Designing a nanobody against a Corynebacterium PRD domain-containing protein

How can a binder hold a mostly helical surface where nonpolar side chains lie among charged and polar ones? Covering the former excludes water favorably, while burying the latter is costly unless they find partners. The site belongs to a PRD domain-containing protein from Corynebacterium, and the binder is a nanobody (VHH). All structures and effects on binding here come from computation, not experiment.

Target sequence: MDFDLPAVEAVAITLHLVNAGLRQGDLTDTYLMTGVFSQLFEIIEQSYGITVPRESVTAARFITHLRYLFVRARQGTQLQEGMVVLNRSLQLEHPEAIACAGRLAAVLSLRLGQPLTDDEVAYLALHIARLVG

Starting nanobody: QVQLVESGGGSVQAGGSLRLSCAASGSTSGIELMGWYRQAPGKQRELVAAIVDDRVTIYADFVKGRFTISRDNAKNTVYLQMNSLKPEDTAVYYCKAIANNPGNPFRLDHYWGQGTQVTVSS

In silico complex, binder last:
């Protein structure tokens, strides 16, 4: 078995660093996010008919973006600016990613207890396109 | 616009079962998620279960093992099978849907049903 630092370890290191920098001692958010992330990957896999290697660098990168979304939502600072050009490009080039992002956003809004802004959904669509592309 | 109508509520003894149904009508093609919330007197409304594309399910911790959410393949009706009911399950149960906005593909609209009463006696 080759020496890939498993994406699982990379995800764990990322989770510890973000938690240490954002909120000391709140392990409940870390466990909640892990359970939610698994559900979101299932949705992506079903939407595209693919398998996403959870140990990959691209999966770890996607998880990092989800964590920042979660933090912004908890702090009341969801994205609300500067996505107009990105939104048009996404609609033209990545309509499947937008549809998938709607599904993720529906789940995230339930888990967060608040709706996501249009810009957060566009943010998800961008990173889904990068993840599967 | 989406309209949600719940049915299947009622009274049951502890240990019993009920099956809730929620029928969606109107502009249903954009629905991404359907689910159930509940509200007991004097408490805040809380998530019970939700389903995406009739496969991905979400359950609140208090429900684990007792309730099962499912969705009709036609995607207009969601069910909540409630087994091993307890008096603390007594609440108004609300259907919820989340759908894409037809004019803005990045916007999601949230819809609620009127609620159906579930009463579990000791």
């Amino acid at each position: 078995m080759d020496f890939d630092l498993p994406a699982v370890e990379a995800v764990a290191i990322t989770l510890h660093l973000v938690n240490a920098g954002l909120r000391q001692g709140d392990l409940t958010d870390t466990y909640l996010m892990t359970g939610v992330f698994s559900q979101l990957f299932e949705i992506i896999e079903q939407s595209y008919g693919i398998t996403v290697p959870r140990e990959s660098v691209t999966a770890a990168r996607f998880i990092t973006h989800l964590r920042y979304l979660f933090v912004r939502a908890r702090q009341g600072t969801q994205l609300q600016e500067g996505m107009v050009v990105l939104n048009r490009s996404l609609q033209l080039e990545h309509p499947e990613a937008i549809a998938c992002a709607g599904r993720l956003a529906a789940v995230l809004s339930l888990r967060l207890g608040q709706p996501l802004t249009d810009d957060e959904v566009a943010y998800l669509a961008l990173h889904i396109a990068r993840l599967v592309g | 616009q989406v309209q949600l109508v719940e049915s299947g509520g009622g009274s049951v003894q502890a240990g019993g079962s009920l099956r809730l149904s929620c029928a969606a009508s109107g502009s249903t093609s954009g629905i991404e998620l359907m689910g159930w919330y509940r509200q007991a007197p004097g408490k805040q409304r809380e998530l019970v279960a939700a389903i995406v594309d009739d496969r991905v399910t979400i359950y609140a911790d208090f429900v684990k093992g007792r309730f099962t959410i499912s969705r009709d393949n036609a995607k207009n009706t969601v069910y909540l099978q409630m087994n091993s009911l307890k008096p603390e399950d007594t609440a108004v149960y609300y259907c919820k849907a989340i759908a894409n906005n037809p004019g803005n593909p990045f916007r999601l609209d949230h819809y609620w049903g009127q609620g159906t009463q579930v009463t579990v006696s000791s």

Residues are numbered sequentially along each chain, not by an antibody scheme. Each design makes one replacement in the template, the best nanobody so far, and is compared with it.

1. Problem: Is predicted binding better after F106R, in CDR3, or not? Solution: Not. It's far worse. The binder's Phe106 nestles among target Asn87, Leu90, Gln91, Ile98, Asp118, Val121 and Ala122, whereas the arginine design has no reliable pose. A charged group probably suits this largely nonpolar pocket poorly, even with Asp118 nearby.

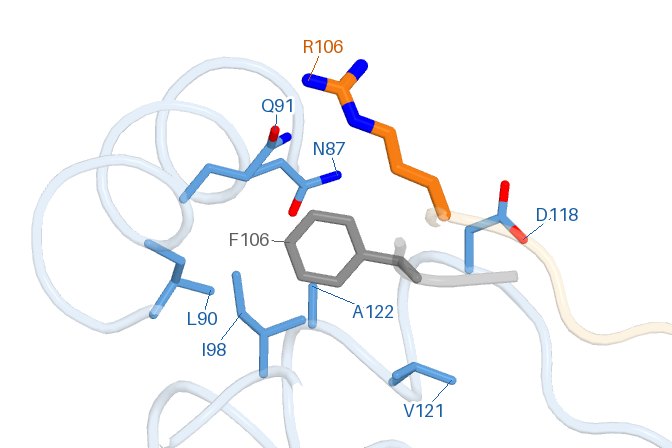
F106R laid onto the template's pose, with the old side chain gray, the new one orange and target residues, including Leu90, Ile98 and Val121, blue. Here and below, any dashes link polar atoms that lie close in one sampled model; the text goes by what most predictions agree on, which may be fewer bonds.

2. Problem: What would you expect V56H, in CDR2, to do to binding, if anything? Solution: Probably strengthen it greatly. Val56 lies against target Glu42 and Ile43; histidine keeps both and reaches Gln46, so a larger, polar ring may suit this mixed patch. Elsewhere, binder Tyr37 meets target Leu110, binder Glu32 loses its packing against target Arg103, and binder Thr57 loses its backbone hydrogen bond to target Gln39. This design becomes the template.

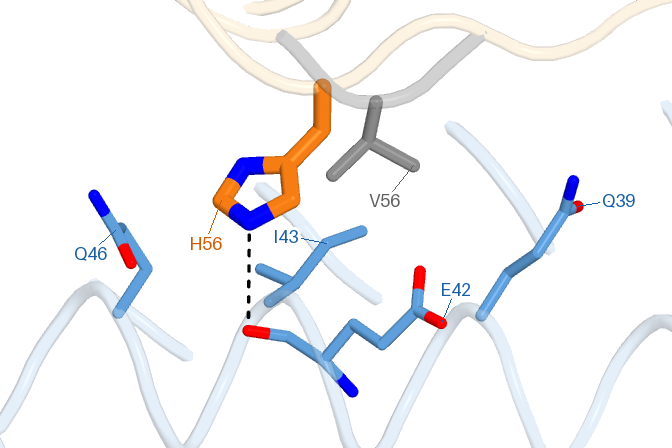
V56H with target Gln39, Glu42, Ile43 and Gln46.

3. Problem: In which direction does F106N push predicted binding? Solution: Steeply downward. The contacts of the binder's phenyl ring give way to an uncertain pose. Asparagine is small and polar, and presumably cannot cover target Leu90, Ile98 and Val121 as the ring does.

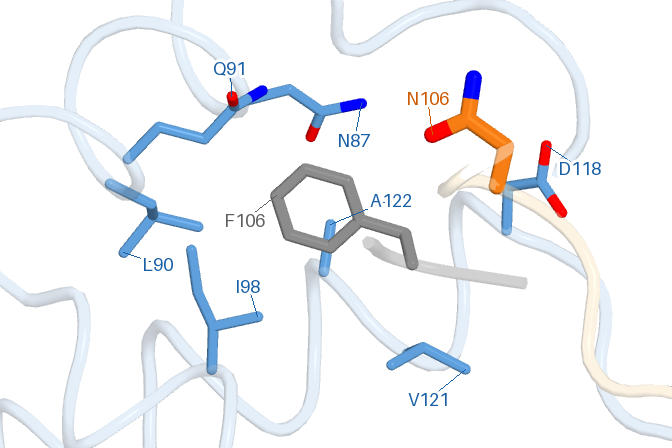
F106N laid onto the template's pose, among target residues including Leu90, Ile98 and Val121.

4. Problem: Is modelled binding better after L33F, in CDR1, or not? Solution: Not. It's much worse. In the template, Leu33 rests against target Ala106 and Leu110; with phenylalanine, the binder cannot be placed with confidence. Both side chains are hydrophobic, so the likely trouble is fitting a broad, rigid ring against the helix.

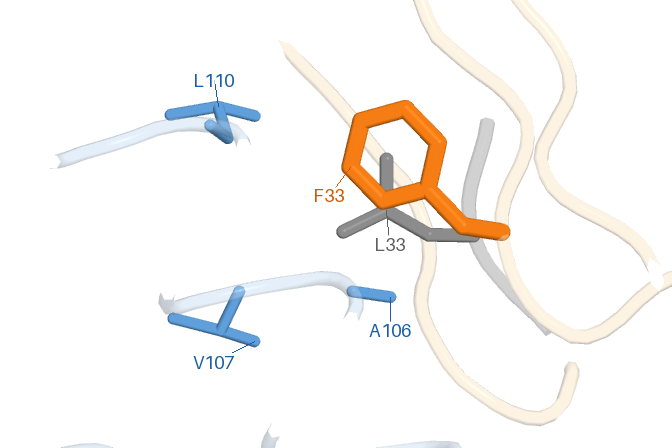
L33F with target Ala106, Val107 and Leu110.

5. Problem: What would you expect R107A, in CDR3, to do to binding? Solution: Probably weaken it greatly. The binder's Arg107 lies against target Asp118 and forms a salt bridge with it, while alanine only grazes that residue. Losing both charge and reach plausibly explains the drop.

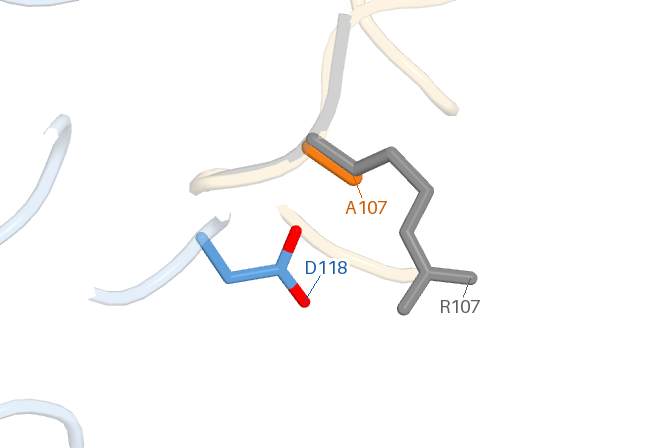
R107A with target Asp118.

6. Problem: Which way does L108V, in CDR3, push predicted binding? Solution: Sharply downward. The binder's Leu108 touches target Ala105, and the valine design yields no dependable pose. Valine is shorter and branches nearer the backbone, so it may fall short of the small alanine or disturb the loop.

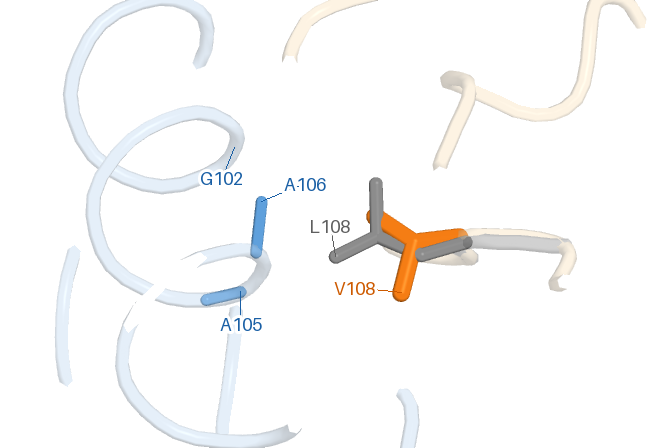
L108V with target Gly102, Ala105 and Ala106.

7. Problem: Is predicted binding better after L108Y, or not? Solution: Not. It's far worse. Tyrosine meets target Gly102 in place of leucine's partner, Ala105. With a smaller and a larger side chain both faring badly, this binder position seems to depend on leucine's particular shape.

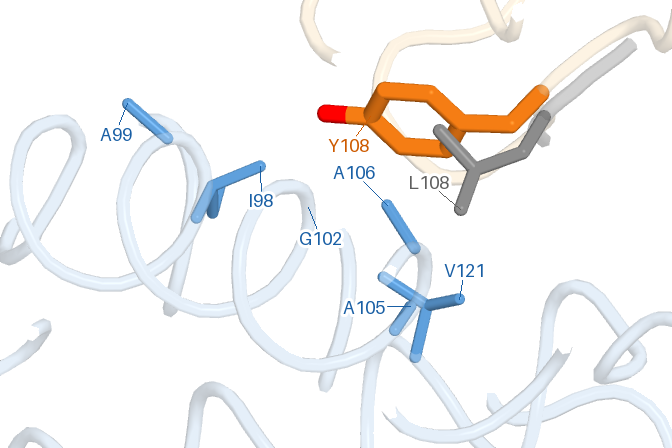
L108Y with target residues including Gly102, Ala105 and Ala106.

8. Problem: What would you expect F106W to do to the strength of binding? Solution: Probably weaken it a great deal. Tryptophan keeps most of phenylalanine's target neighbors, losing Gln91 and gaining Ala125. The contacts alone do not explain so large a fall, though the bulkier ring may strain the fit.

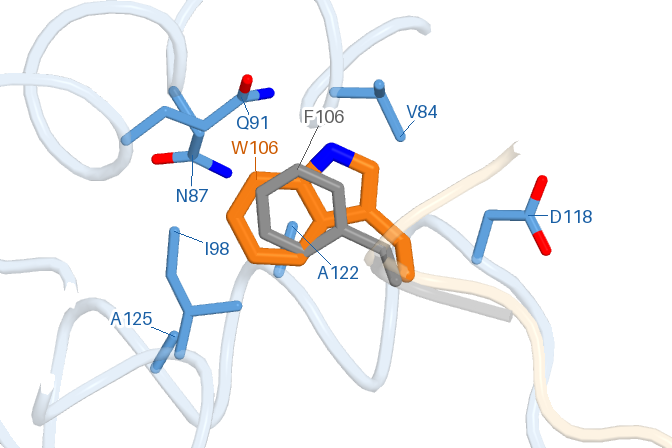
F106W with target residues including Gln91, Ile98, Ala122 and Ala125.

9. Problem: In which direction does F106H push modelled binding? Solution: Far downward. Histidine offers a flat ring, yet no trustworthy pose remains. Taken together, the replacements at binder position 106 suggest that the pocket around target Leu90, Ile98 and Val121 needs both the size and the nonpolar character of phenylalanine.

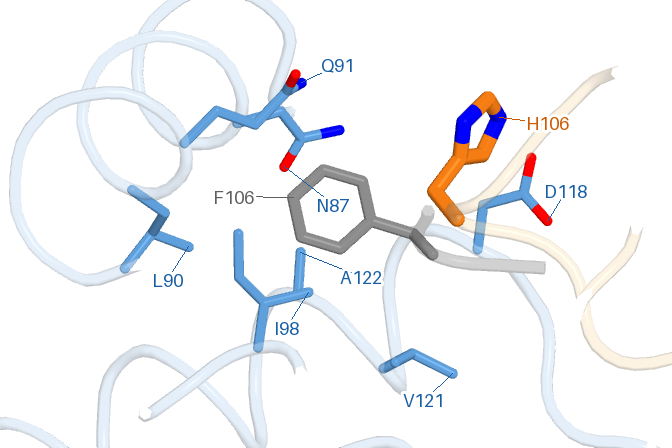
F106H laid onto the template's pose, among target residues including Leu90, Ile98 and Val121.

10. Problem: Is predicted binding better after N104D, in CDR3, or not? Solution: Not. It's much worse, and the pose is uncertain. The binder's Asn104 hydrogen-bonds to target Asp118. Aspartate has nearly the same shape, but trades the amide's hydrogen donor for a negative charge, which likely repels Asp118.

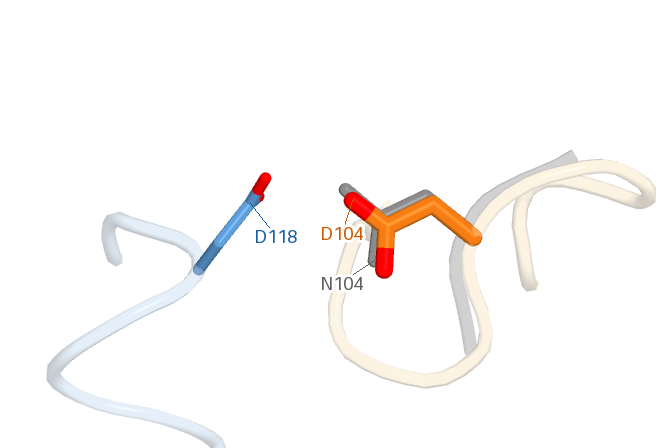
N104D with target Asp118.

11. Problem: What would you expect R107K to do to binding, if anything? Solution: Probably weaken it, though less than alanine does. Lysine still lies against target Asp118, but the salt bridge is gone. Positive charge alone appears insufficient; arginine's longer reach and flat guanidinium group may be what allow the pairing.

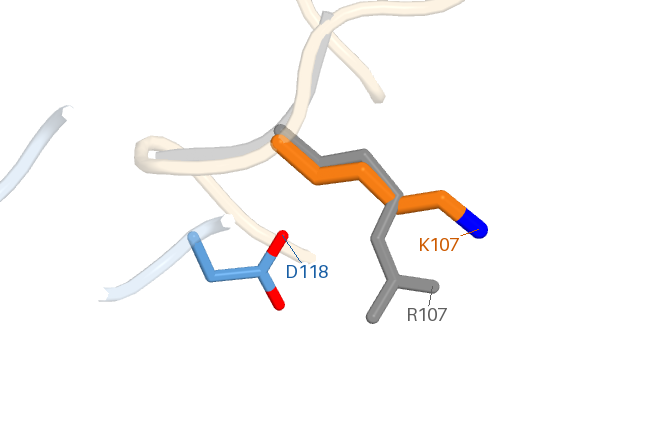
R107K with target Asp118.

12. Problem: Which way does I58V, in CDR2, push predicted binding? Solution: Steeply downward. The binder's Ile58 sits against target Val107, and the valine design has no convincing pose. Removing one carbon may leave a gap in this nonpolar contact, although the effect is large for so small a change.

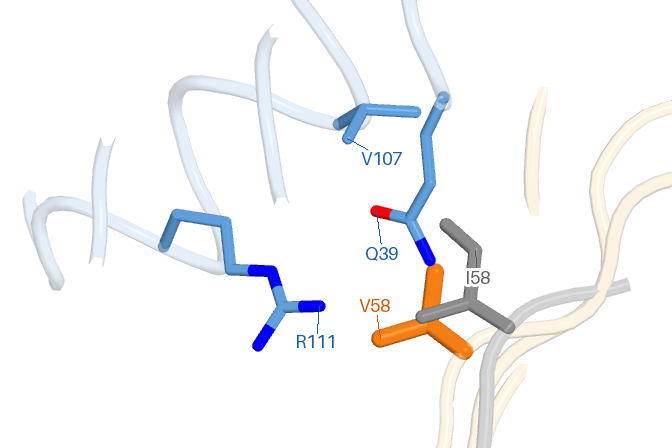
I58V with target Gln39, Val107 and Arg111.

13. Problem: Is modelled binding better after P105D, in CDR3, or not? Solution: Not. It's far worse. The binder's Pro105 touches target Gln91, whereas aspartate leaves the pose in doubt. Proline restricts the backbone and may help aim the neighboring Phe106. Losing that restraint, adding a charge, or both could be responsible.

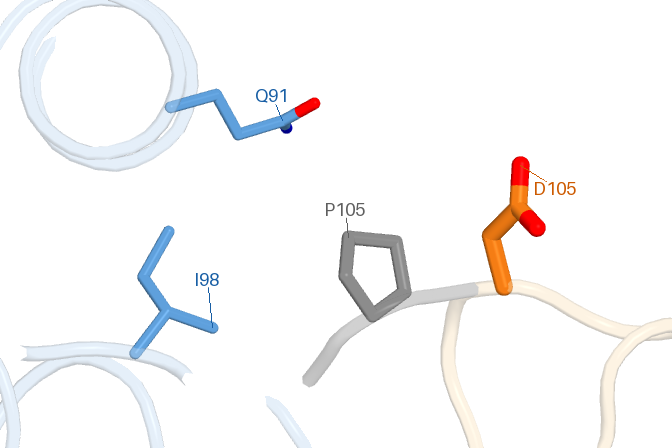
P105D laid onto the template's pose, with target Gln91 and Ile98.

14. Problem: What would you expect E32Y, in CDR1, to do to binding? Solution: Probably strengthen it. Glu32 makes a salt bridge with target Arg103; tyrosine gives that up and lies against Gly102 and Arg103. Binder Asp53, also a salt-bridge partner of Arg103, now presses against it too. A ring plausibly covers the surface that glycine leaves open, while Asp53 satisfies the arginine's charge. This design becomes the template, carrying V56H and E32Y.

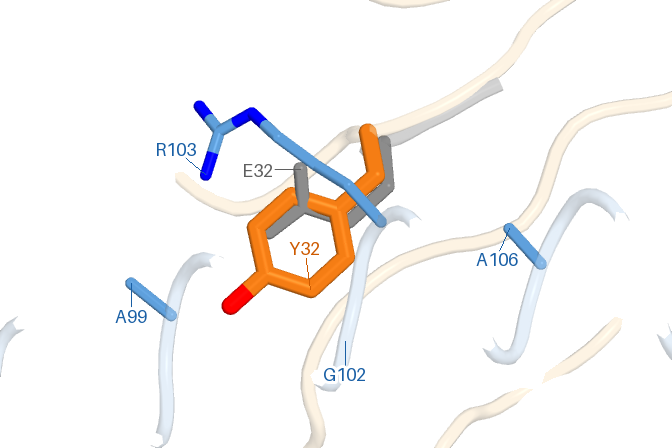
E32Y with target Ala99, Gly102, Arg103 and Ala106.

15. Problem: In which direction does H110F, in CDR3, push predicted binding? Solution: Nowhere; it stays about level. Phenylalanine keeps histidine's contact with target Pro115 and adds Ser109. Either ring seems adequate against the proline, and the added contact brings no clear benefit. The template keeps His110.

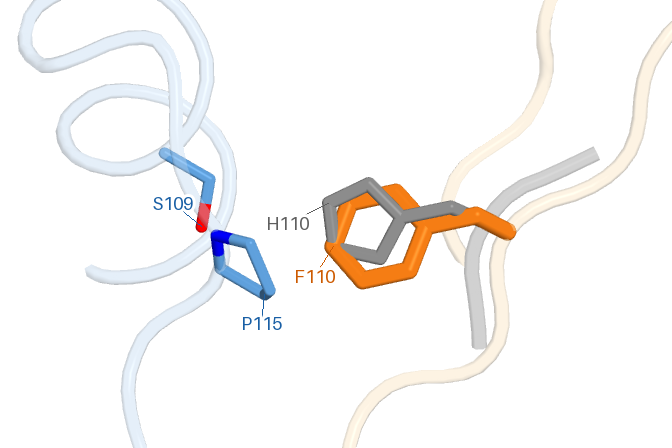
H110F with target Ser109 and Pro115.

16. Problem: Is predicted binding better after I58L, or not? Solution: Not better; essentially unchanged. Leucine preserves the contact with target Val107 and also reaches Arg111. It has isoleucine's volume, which valine lacks, so size may matter more here than the branching pattern. The template keeps Ile58.

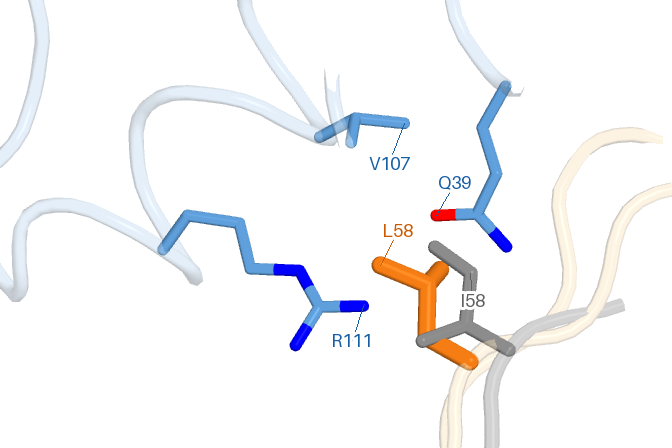
I58L with target Gln39, Val107 and Arg111.

17. Problem: What would you expect Y32W to do to binding, if anything? Solution: Probably next to nothing. Tryptophan covers target Gly102 and Arg103, as tyrosine does, and extends to Ala99. This part of the helix apparently has room for a larger ring without rewarding it. Tyr32 stays in the template.

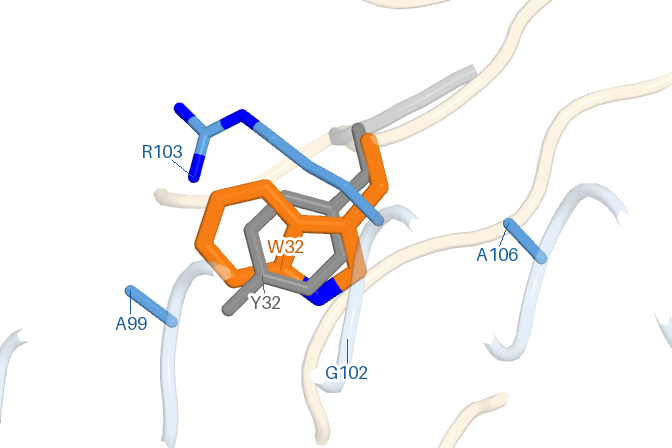
Y32W with target Ala99, Gly102, Arg103 and Ala106.

18. Problem: Which way does Y32F push modelled binding? Solution: Nowhere; it more or less stays put. Phenylalanine keeps target Gly102 and Arg103 and adds Ala106. Binder Tyr37 gains a hydrogen bond to the backbone of target Leu110, and binder Leu108 meets target Gly102. Meanwhile, binder Leu33 and Asp53 lose their packing against target Val107 and Arg103, respectively. The ring seems to matter more than its hydroxyl, and the template is unchanged.

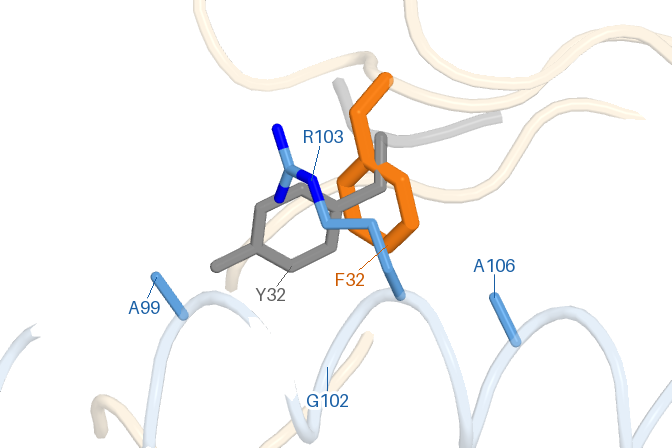
Y32F with target Ala99, Gly102, Arg103 and Ala106.

The best nanobody overall is design 14, which carries V56H and E32Y. Its modelled interface is confident, and its predicted binding is far better than that of the starting nanobody.

Final sequence: QVQLVESGGGSVQAGGSLRLSCAASGSTSGIYLMGWYRQAPGKQRELVAAIVDDRHTIYADFVKGRFTISRDNAKNTVYLQMNSLKPEDTAVYYCKAIANNPGNPFRLDHYWGQGTQVTVSS

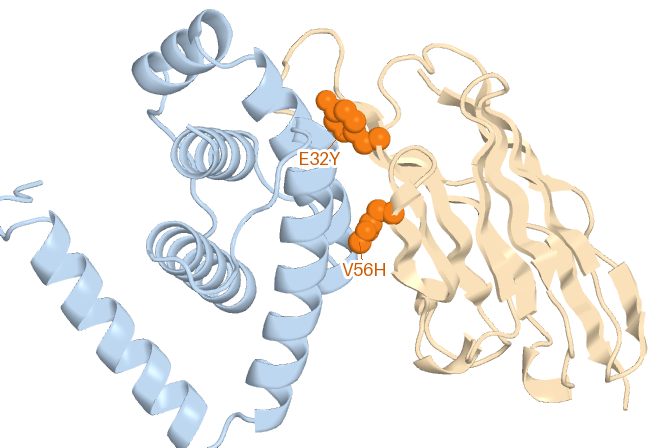
The whole final complex, with the target pale blue, the binder pale orange and the side chains changed by V56H and E32Y as orange spheres.

What does this target want from a binder? In CDR3, the predictions favor phenylalanine at 106 for the pocket lined by target Leu90, Ile98 and Val121, flanked by proline at 105. They favor asparagine at 104 and arginine at 107 as partners for target Asp118, and leucine at 108 against target Ala105. At binder position 110, histidine and phenylalanine serve about equally.

In CDR1 and CDR2, they favor an aromatic ring at 32 over target Gly102 and Arg103, and histidine at 56 beside target Glu42 and Ile43. The nonpolar stretch of target Ala106, Val107 and Leu110 suits leucine at binder position 33 and isoleucine or leucine at 58. Binder Asp53 pairs with target Arg103, though its importance is untested.

The predictions argue against polar or larger side chains at binder position 106, aspartate at 104 or 105, and alanine or lysine at 107. They also disfavor phenylalanine at 33, valine at 58, and valine or tyrosine at 108. Across this site, they favor a close match of shape and charge over simply touching more of the target.